# Nanobody side chains against a PARP catalytic domain

A tyrosine on one strand of the target, a PARP catalytic domain-containing protein from Clupeocephala, meets two binding loops of the starting nanobody, CDR1 and CDR3. All structures and outcomes here are model predictions; none comes from an experiment.

Target: KEFFIDEKEFFDPDYDFDFTNLSDSADCMRGNETYERPKGWYRMALKVKGKYPEGDAWLGTNGWRSNSVPGEWPVSYHGTGLEGERGIISSHYKAGDGQVYGRGIYSTPELHEAEKYSKTFTSGSTGKTYTVIMQNRINPKKRQICDKYWLIPVPEGTSADEEKRIVESSIRPYGVLIKE

Starting nanobody: QVQLQESGGGLVQPGGSLRLSCAASGFTSSIIETGWFRQAPGKEREFVAASNRSGSRTNYADSVKGRFTISTDNAKNTVYLQMNSLNSGDTAVYYCAAEVLFILPGFDLIFDTYWGQGTQVTVSS

Modelled complex:
Amino acid sequence: KEFFIDEKEFFDPDYDFDFTNLSDSADCMRGNETYERPKGWYRMALKVKGKYPEGDAWLGTNGWRSNSVPGEWPVSYHGTGLEGERGIISSHYKAGDGQVYGRGIYSTPELHEAEKYSKTFTSGSTGKTYTVIMQNRINPKKRQICDKYWLIPVPEGTSADEEKRIVESSIRPYGVLIKE
Amino acid sequence: QVQLQESGGGLVQPGGSLRLSCAASGFTSSIIETGWFRQAPGKEREFVAASNRSGSRTNYADSVKGRFTISTDNAKNTVYLQMNSLNSGDTAVYYCAAEVLFILPGFDLIFDTYWGQGTQVTVSS
């Protein structure tokens, strides 16, 4: 009945980034894919270093760079529109039903496409609205490319434990993007 | 939880200055925006100033532009309001507010607003 919020620290502000003042820049590459930097957005970085048993190679190296580094995953965006379950069992994206290219986790390298599915929140104090998009790294060996979408399939009937293993090895959020 | 504590209020003469502080504690890494509001007796609470997390974007109510400056010190989790050229219309209880983002399982998001208890500013001749 009553929801309880896990009060663990979710954010790692040392890796925040302010894209709101970013001028036009040269193309960037991450994981051998074009990286559309989220111009106009502010990133609140998620606490993800050391989170996965294979280490942090999927994130690449810190800092400004134009080019891919070996082992890193490309960047994708996910519009926020689903409420998650509370509790200890959910630390990953969850698949939905009835999706166009089959059941799974959908994301896109195209920021504007993800923005179509983004959630809008209204400040209780100022009345300002915020648009929010999740920023991910996605395993190029696990994704299926379906038009504008990069799909991580999660078959119907997959157990909760198996879905967690599939998703955590395939797509990992590392930032929450906020635009006013 | 986020807790906000204002300080720096007091009595000041017209034309004087005060600096208000708002110290944040708790899950301060989840704060996306901070601001100052004020409420004079018999009036509704009104917006004064706000700053995003980095301090790179600020905005002000027209009545205080040029006289008040909001600033942030993220190392101390503190936001400041420098109030100059004070006049009687600035007399009010000043409140600090923070917009906070929480992440639920499945990366569902909750925005919530936290308020301080307020600090009195009185401008009198």
């Amino acid at each position: 009945k009553e929801f309880f919020i896990d009060e663990k620290e979710f954010f790692d502000p040392d890796y925040d980034f302010d894209f709101t003042n970013l001028s036009d820049s040269a193309d960037c590459m991450r994981g051998n894919e074009t990286y559309e930097r989220p111009k106009g957005w502010y990133r609140m970085a998620l606490k993800v270093k050391g989170k996965y048993p294979e280490g942090d190679a999927w994130l690449g190296t810190n800092g400004w760079r134009s080019n891919s580094v070996p082992g890193e995953w490309p960047v994708s965006y996910h519009g926020t529109g689903l409420e998650g379950e509370r509790g200890i069992i959910s630390s990953h994206y969850k698949a939905g039903d009835g999706q166009v290219y089959g059941r799974g986790i959908y994301s896109t390298p195209e920021l504007h496409e993800a923005e179509k599915y983004s959630k809008t929140f209204t400040s209780g104090s100022t009345g300002k609205t915020y648009t929010v998009i999740m920023q991910n790294r996605i395993n190029p060996k696990k994704r299926q490319i379906c038009d504008k979408y990069w799909l991580i399939p999660v078959p119907e009937g997959t157990s909760a434990d198996e879905e967690k293993r599939i998703v955590e090895s395939s797509i990992r959020p590392y930032g929450v993007l906020i635009k006013e | 939880q986020v807790q906000l504590q204002e300080s720096g209020g007091g009595l000041v003469q017209p034309g004087g200055s005060l600096r208000l502080s708002c110290a944040a504690s708790g899950f301060t890494s989840s704060i996306i925006e901070t601001g100052w509001f004020r409420q004079a007796p018999g009036k509704e609470r009104e917006f004064v100033a706000a700053s995003n997390r980095s301090g790179s974007r600020t905005n002000y109510a027209d009545s205080v532009k040029g006289r008040f400056t909001i600033s942030t010190d993220n190392a101390k989790n503190t936001v400041y309001l420098q109030m100059n050229s004070l006049n009687s219309g600035d007399t009010a209880v000043y409140y600090c507010a923070a917009e906070v983002l929480f992440i639920l399982p499945g990366f569902d998001l909750i925005f919530d607003t936290y308020w301080g208890q307020g600090t009195q500013v009185t401008v009198s001749s």

Numbering runs sequentially along each chain, without an antibody scheme. Swaps are always in the binder, and each variant is compared with the current lead, initially the starting nanobody.

## CDR3 and the CDR2 edge

Do N59Q and P105Q cost any binding? No, predicted binding holds, and the lead stays. In CDR2, Q59 keeps the hydrogen bond N59 makes to target K128, as a longer amide can. In CDR3, P105 rests against target S90, whereas Q105 only grazes that stretch.

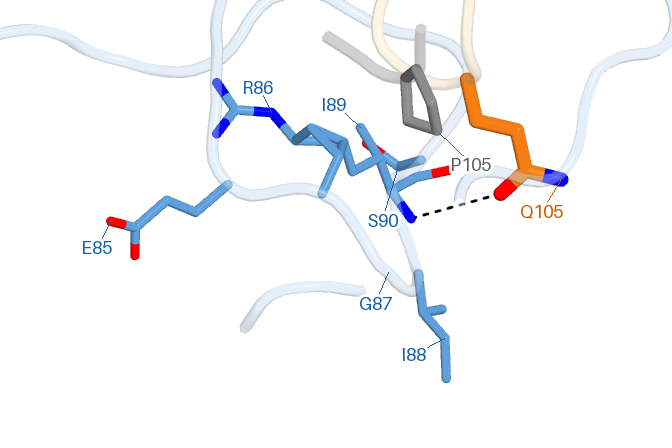
P105Q beside target I88, I89 and S90, with the old side chain gray, the new one orange and target residues blue. In every panel, a dashed line is a polar contact in that particular model; only those that persist from model to model count as bonds in the text.

Is S30T with L109R a favourable change? No, it is predicted to be strongly unfavourable. S30 in CDR1 lies against target F11, and L109 in CDR3 against target F121 and V132, but the variant has no reliable pose. Forcing a charge onto that hydrophobic surface is the likelier problem, though T30 may contribute.

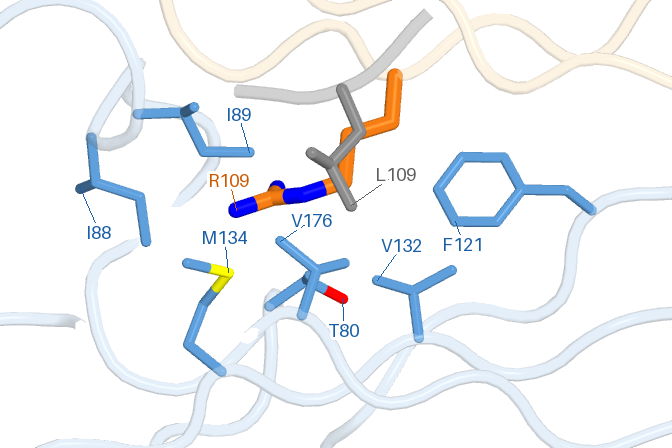
L109R near target F121, V132 and M134.

What's the binding outcome of S56R with R57S? A predicted improvement, making this the current lead. In CDR2, S56 hydrogen-bonds to target D18; R56 forms a salt bridge there and also reaches target T20 and N21. Position 57 trades packing on T20 for a hydrogen bond to target E180.

Binder E33 also gains hydrogen bonds to target S123 and T126 and escapes the like charge of E180, although binder D108 loses its salt bridge to target K119. Better charge matching may explain the gain, but neither swap can claim it alone.

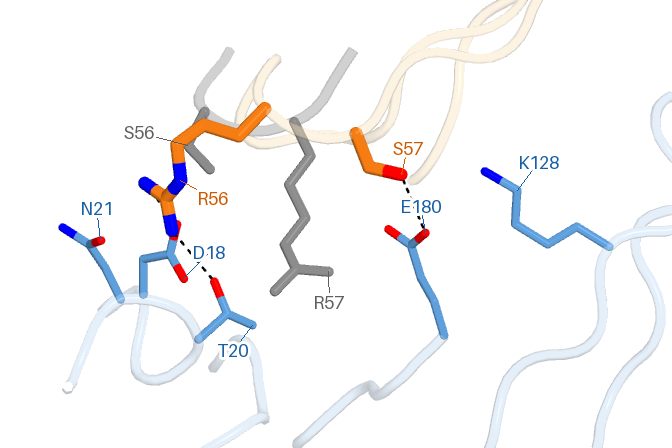
S56R and R57S with target D18, T20, N21 and E180.

## The faces of the strands

What is the expected outcome of S54T with F111L? Probably improved binding, and both swaps carry forward. In CDR2, the added methyl lets T54 touch target D18 as well as Y42. In CDR3, the smaller L111 keeps target F121 but gives up V132. Binder E99 gains hydrogen bonds to target S125, and binder R53 gains one to Y42, so the benefit may come from neighbours settling differently.

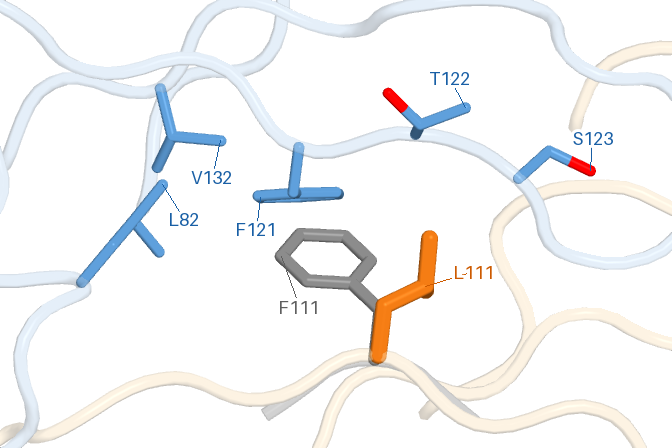
F111L beside target F121 and V132.

Do the CDR3 swaps D108E and D112G cost us anything? No, computed binding is about the same, and neither is kept. D108 only skims target L82 and E85, while the longer E108 reaches target E83 and hydrogen-bonds to the G84 backbone. Glycine at 112 loses the aspartate's contact with target F3. The effects may cancel, or both may be small.

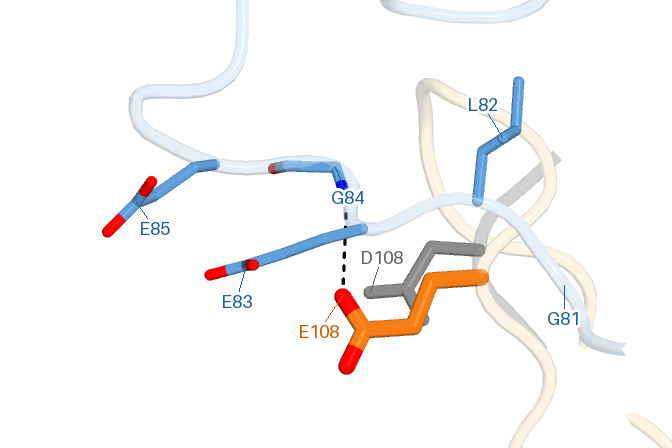
D108E near target L82, E83 and G84.

Could S30G with F107Y be favourable? Yes, the prediction is favourable, and this becomes the current lead. Y107 in CDR3 retains the phenylalanine's packing on target M134 and P173, adds L46, and hydrogen-bonds to K51. Its hydroxyl suits a hydrophobic patch with a polar rim. G30 largely withdraws from target F11, which binder F27 now contacts. Either swap could account for the gain.

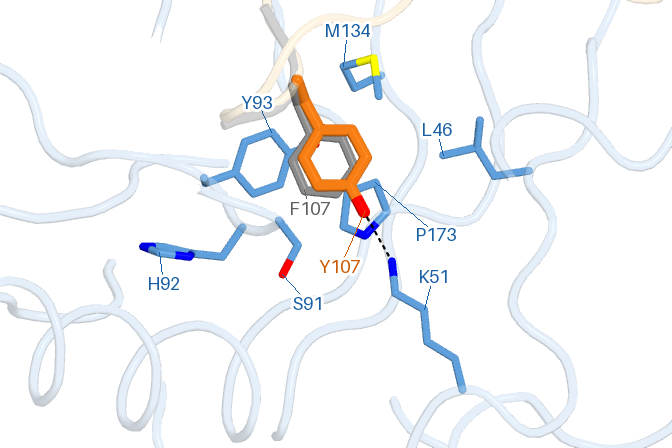
F107Y with target L46, K51, M134 and P173.

What comes of the CDR3 swaps I103E and T113Y? A large predicted reduction in binding. I103 sits against target F10 and F11, whereas E103 keeps only F10. T113 hardly meets target G124 and S125; Y113 hydrogen-bonds to their backbone, but binder W115 loses S125. A carboxylate against aromatic rings is a plausible cause, although the bulky tyrosine cannot be cleared.

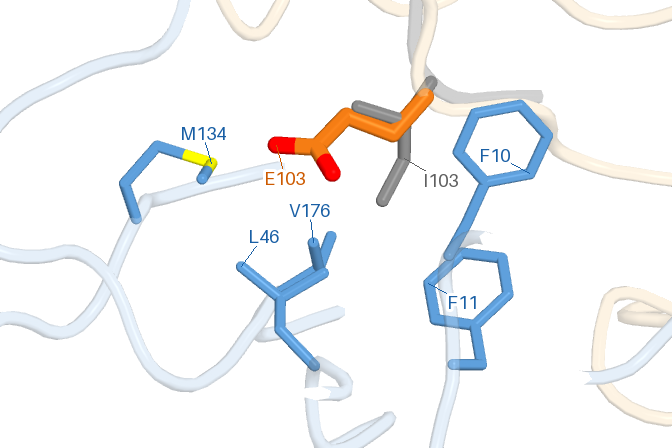
I103E beside target F10 and F11.

What should we expect from R53L with T54D in CDR2? Probably unchanged binding, so the lead stands. L53 gives up the arginine's salt bridge to target D16, keeps Y42 and adds I178. D54 touches Y42 as the threonine does. Binder N52 also moves from target E180 to Y130, so new contacts may make up for the lost charge pair.

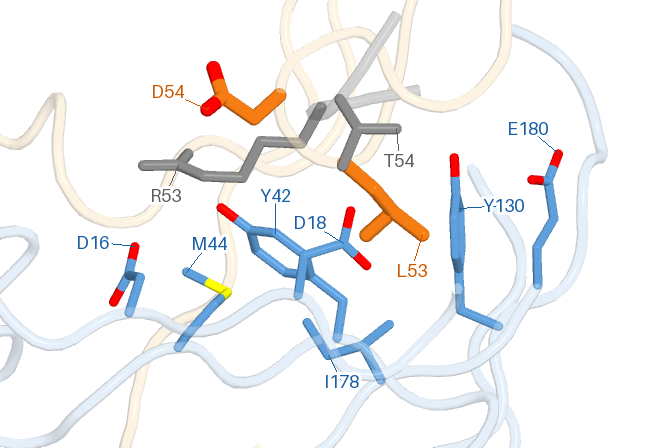
R53L and T54D with target D16, Y42 and I178.

Is there a cost to S29N with Y107N? None is predicted, and the lead is unchanged. In CDR1, N29 keeps the serine's contact with target P13 and exchanges F11 for E9. N107 loses all the tyrosine's steady contacts, with target L46, K51, M134 and P173. The contacts do not explain why this is tolerated, and it cautions against crediting the earlier gain to Y107 alone.

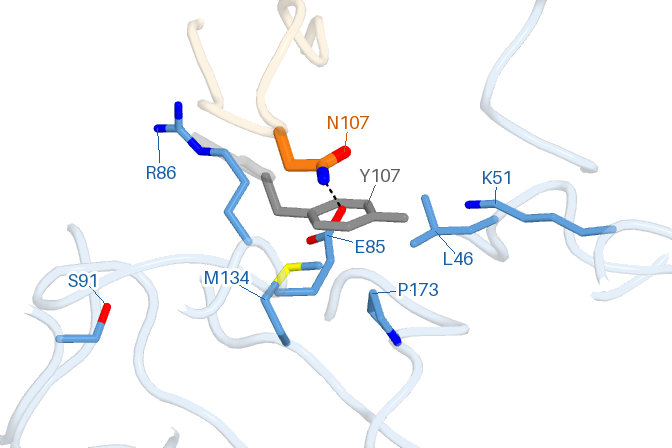
Y107N near target L46, K51, M134 and P173.

## The serine-rich turn and nearby surfaces

Would F27V with E99L be a favourable change? No, it is modelled as unfavourable. In CDR1, V27 keeps target E7 and touches K8 but loses the phenylalanine's contact with F11. E99 in CDR3 hydrogen-bonds to target S123 and S125 and to the backbone of G124 and S125. L99 packs against target S123 and Y130, but its hydrocarbon side chain cannot replace those bonds, which may explain the decline.

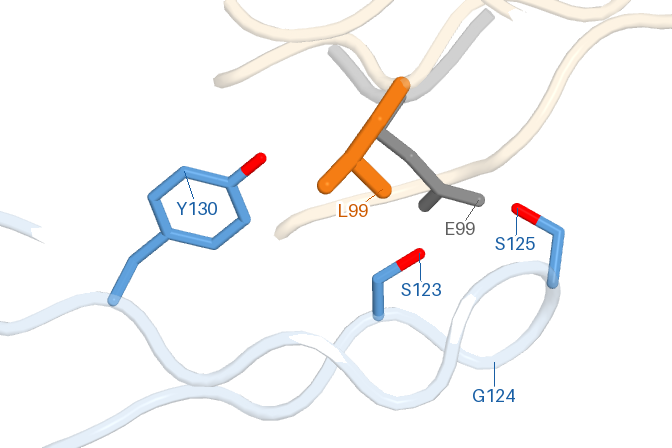
E99L with target S123, G124, S125 and Y130.

What's the outcome of S57N with E99K? A reduction in predicted binding. S57 hydrogen-bonds to target K128 and E180, and N57 retains both partners, K128 through a backbone bond. K99 merely touches target S123, without the glutamate's hydrogen bonds, and the pose shifts. Both variants that remove E99 decline, suggesting that this turn prefers a hydrogen-bond acceptor, though each carries a second swap.

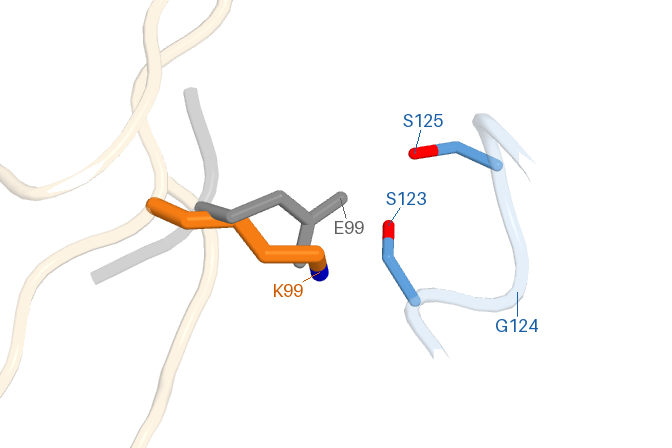
E99K beside target S123, G124 and S125.

What is the expected outcome of I32N with R56V? Probably much weaker binding. I32 in CDR1 nestles against target M44, Y130 and I178, while the polar N32 only brushes the last two. V56 has no steady contact to replace the arginine's bonds to target D18 and T20. Binder E33 also loses its packing on Y130. Either the hydrophobic loss or the polar one could be responsible.

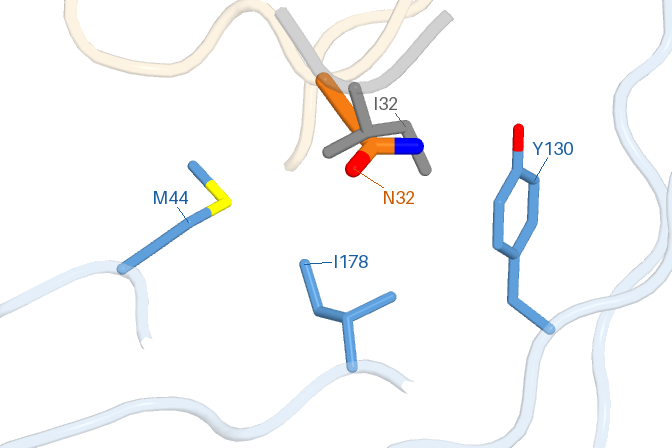
I32N near target M44, Y130 and I178.

## CDR2's tip and the length of CDR3

Does R56I with I110A cost any binding? No, binding is predicted to hold, and the lead stays. I56 loses the bonds to target D18 and T20 and only grazes that loop. In CDR3, A110 gives up the isoleucine's contact with target F3. Since a branched hydrophobic residue is tolerated at 56 here, I32N looks the likelier cause of the previous drop.

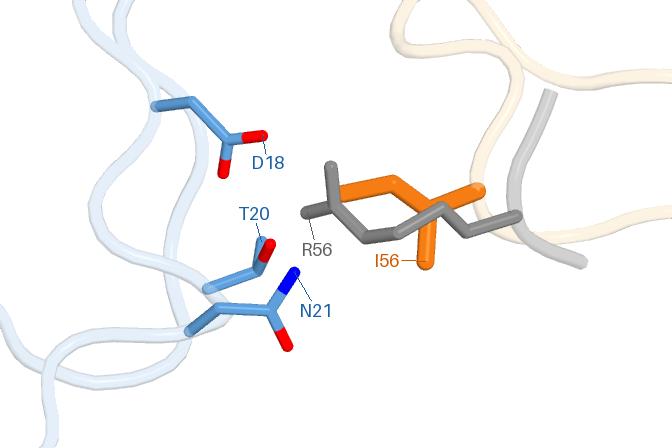
R56I beside target D18, T20 and N21.

Is S57N favourable when paired with L101Q? No, the prediction is strongly unfavourable, with no dependable pose. In the lead, S57 bonds to target K128 and E180, and L101 in CDR3 lightly touches target F11, M44, V176 and I178. N57 keeps its partners in the E99K variant, so suspicion falls on a polar glutamine amid hydrophobic residues. Still, both S57N variants decline, so that swap may share the blame.

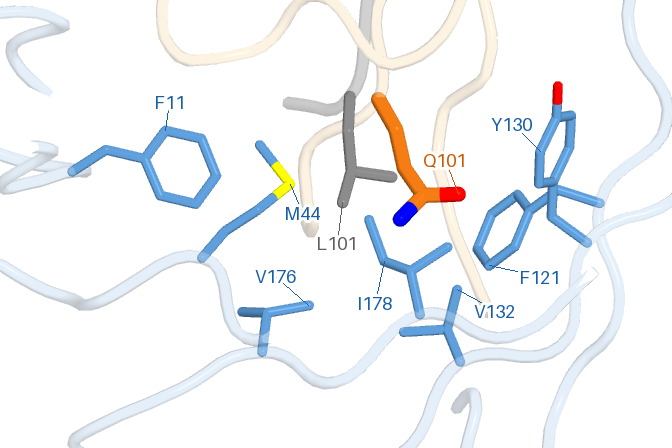
L101Q, laid onto the lead's pose, near target F11, M44, V176 and I178.

What's the binding outcome of R56W with G106L? No meaningful shift is predicted, and neither swap is kept. W56 only skims target D18 and Y42, again without the arginine's salt bridge. G106 in CDR3 has no steady contact, whereas L106 lies against target S90, H92 and K94. That packing may offset a loss at 56, or neither position may matter much.

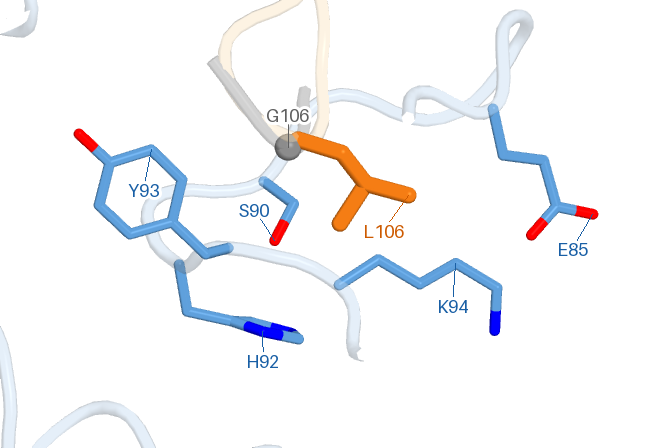
G106L with target S90, H92 and K94.

## The whole interface

The best design carries S30G, S54T, S56R, R57S, F107Y and F111L. It is predicted to bind far better than the starting nanobody, with a confidently modelled interface.

Final nanobody: QVQLQESGGGLVQPGGSLRLSCAASGFTSGIIETGWFRQAPGKEREFVAASNRTGRSTNYADSVKGRFTISTDNAKNTVYLQMNSLNSGDTAVYYCAAEVLFILPGYDLILDTYWGQGTQVTVSS

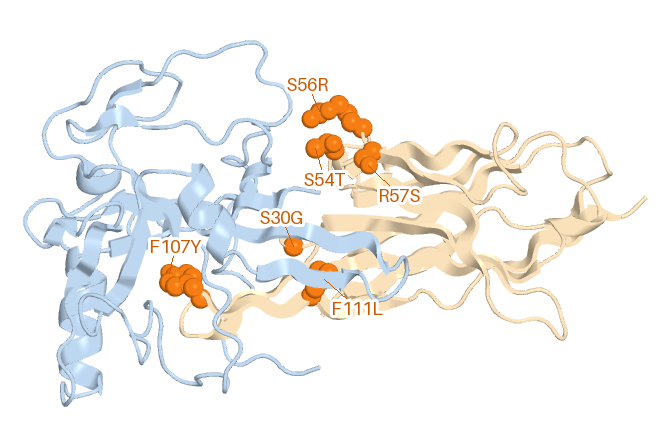
The final complex, with the target pale blue, the binder pale orange and side chains that differ from the start as orange spheres.

The predictions favour hydrophobic side chains over the target's strands and aromatic loop: binder I32 against M44, Y130 and I178, binder L109 against F121 and V132, and binder I103 against F10 and F11, with binder L101 nearby. Every variant that makes one of these four positions polar or charged fares far worse, though always alongside another swap.

At the target's S123 to T126 turn, the predictions favour hydrogen-bond acceptors, supplied by binder E99 and E33; leucine and lysine at 99 are best avoided. Serine at binder position 57 suits target K128 and E180, and appears a safer choice than asparagine.

Binder R53 and R56 complement target D16 and D18, and binder Y107 fits beside target M134 and K51, yet each can be replaced in at least one variant without a predicted cost. The models favour exploring at such positions while preserving the hydrophobic contacts and the hydrogen bonds to the turn.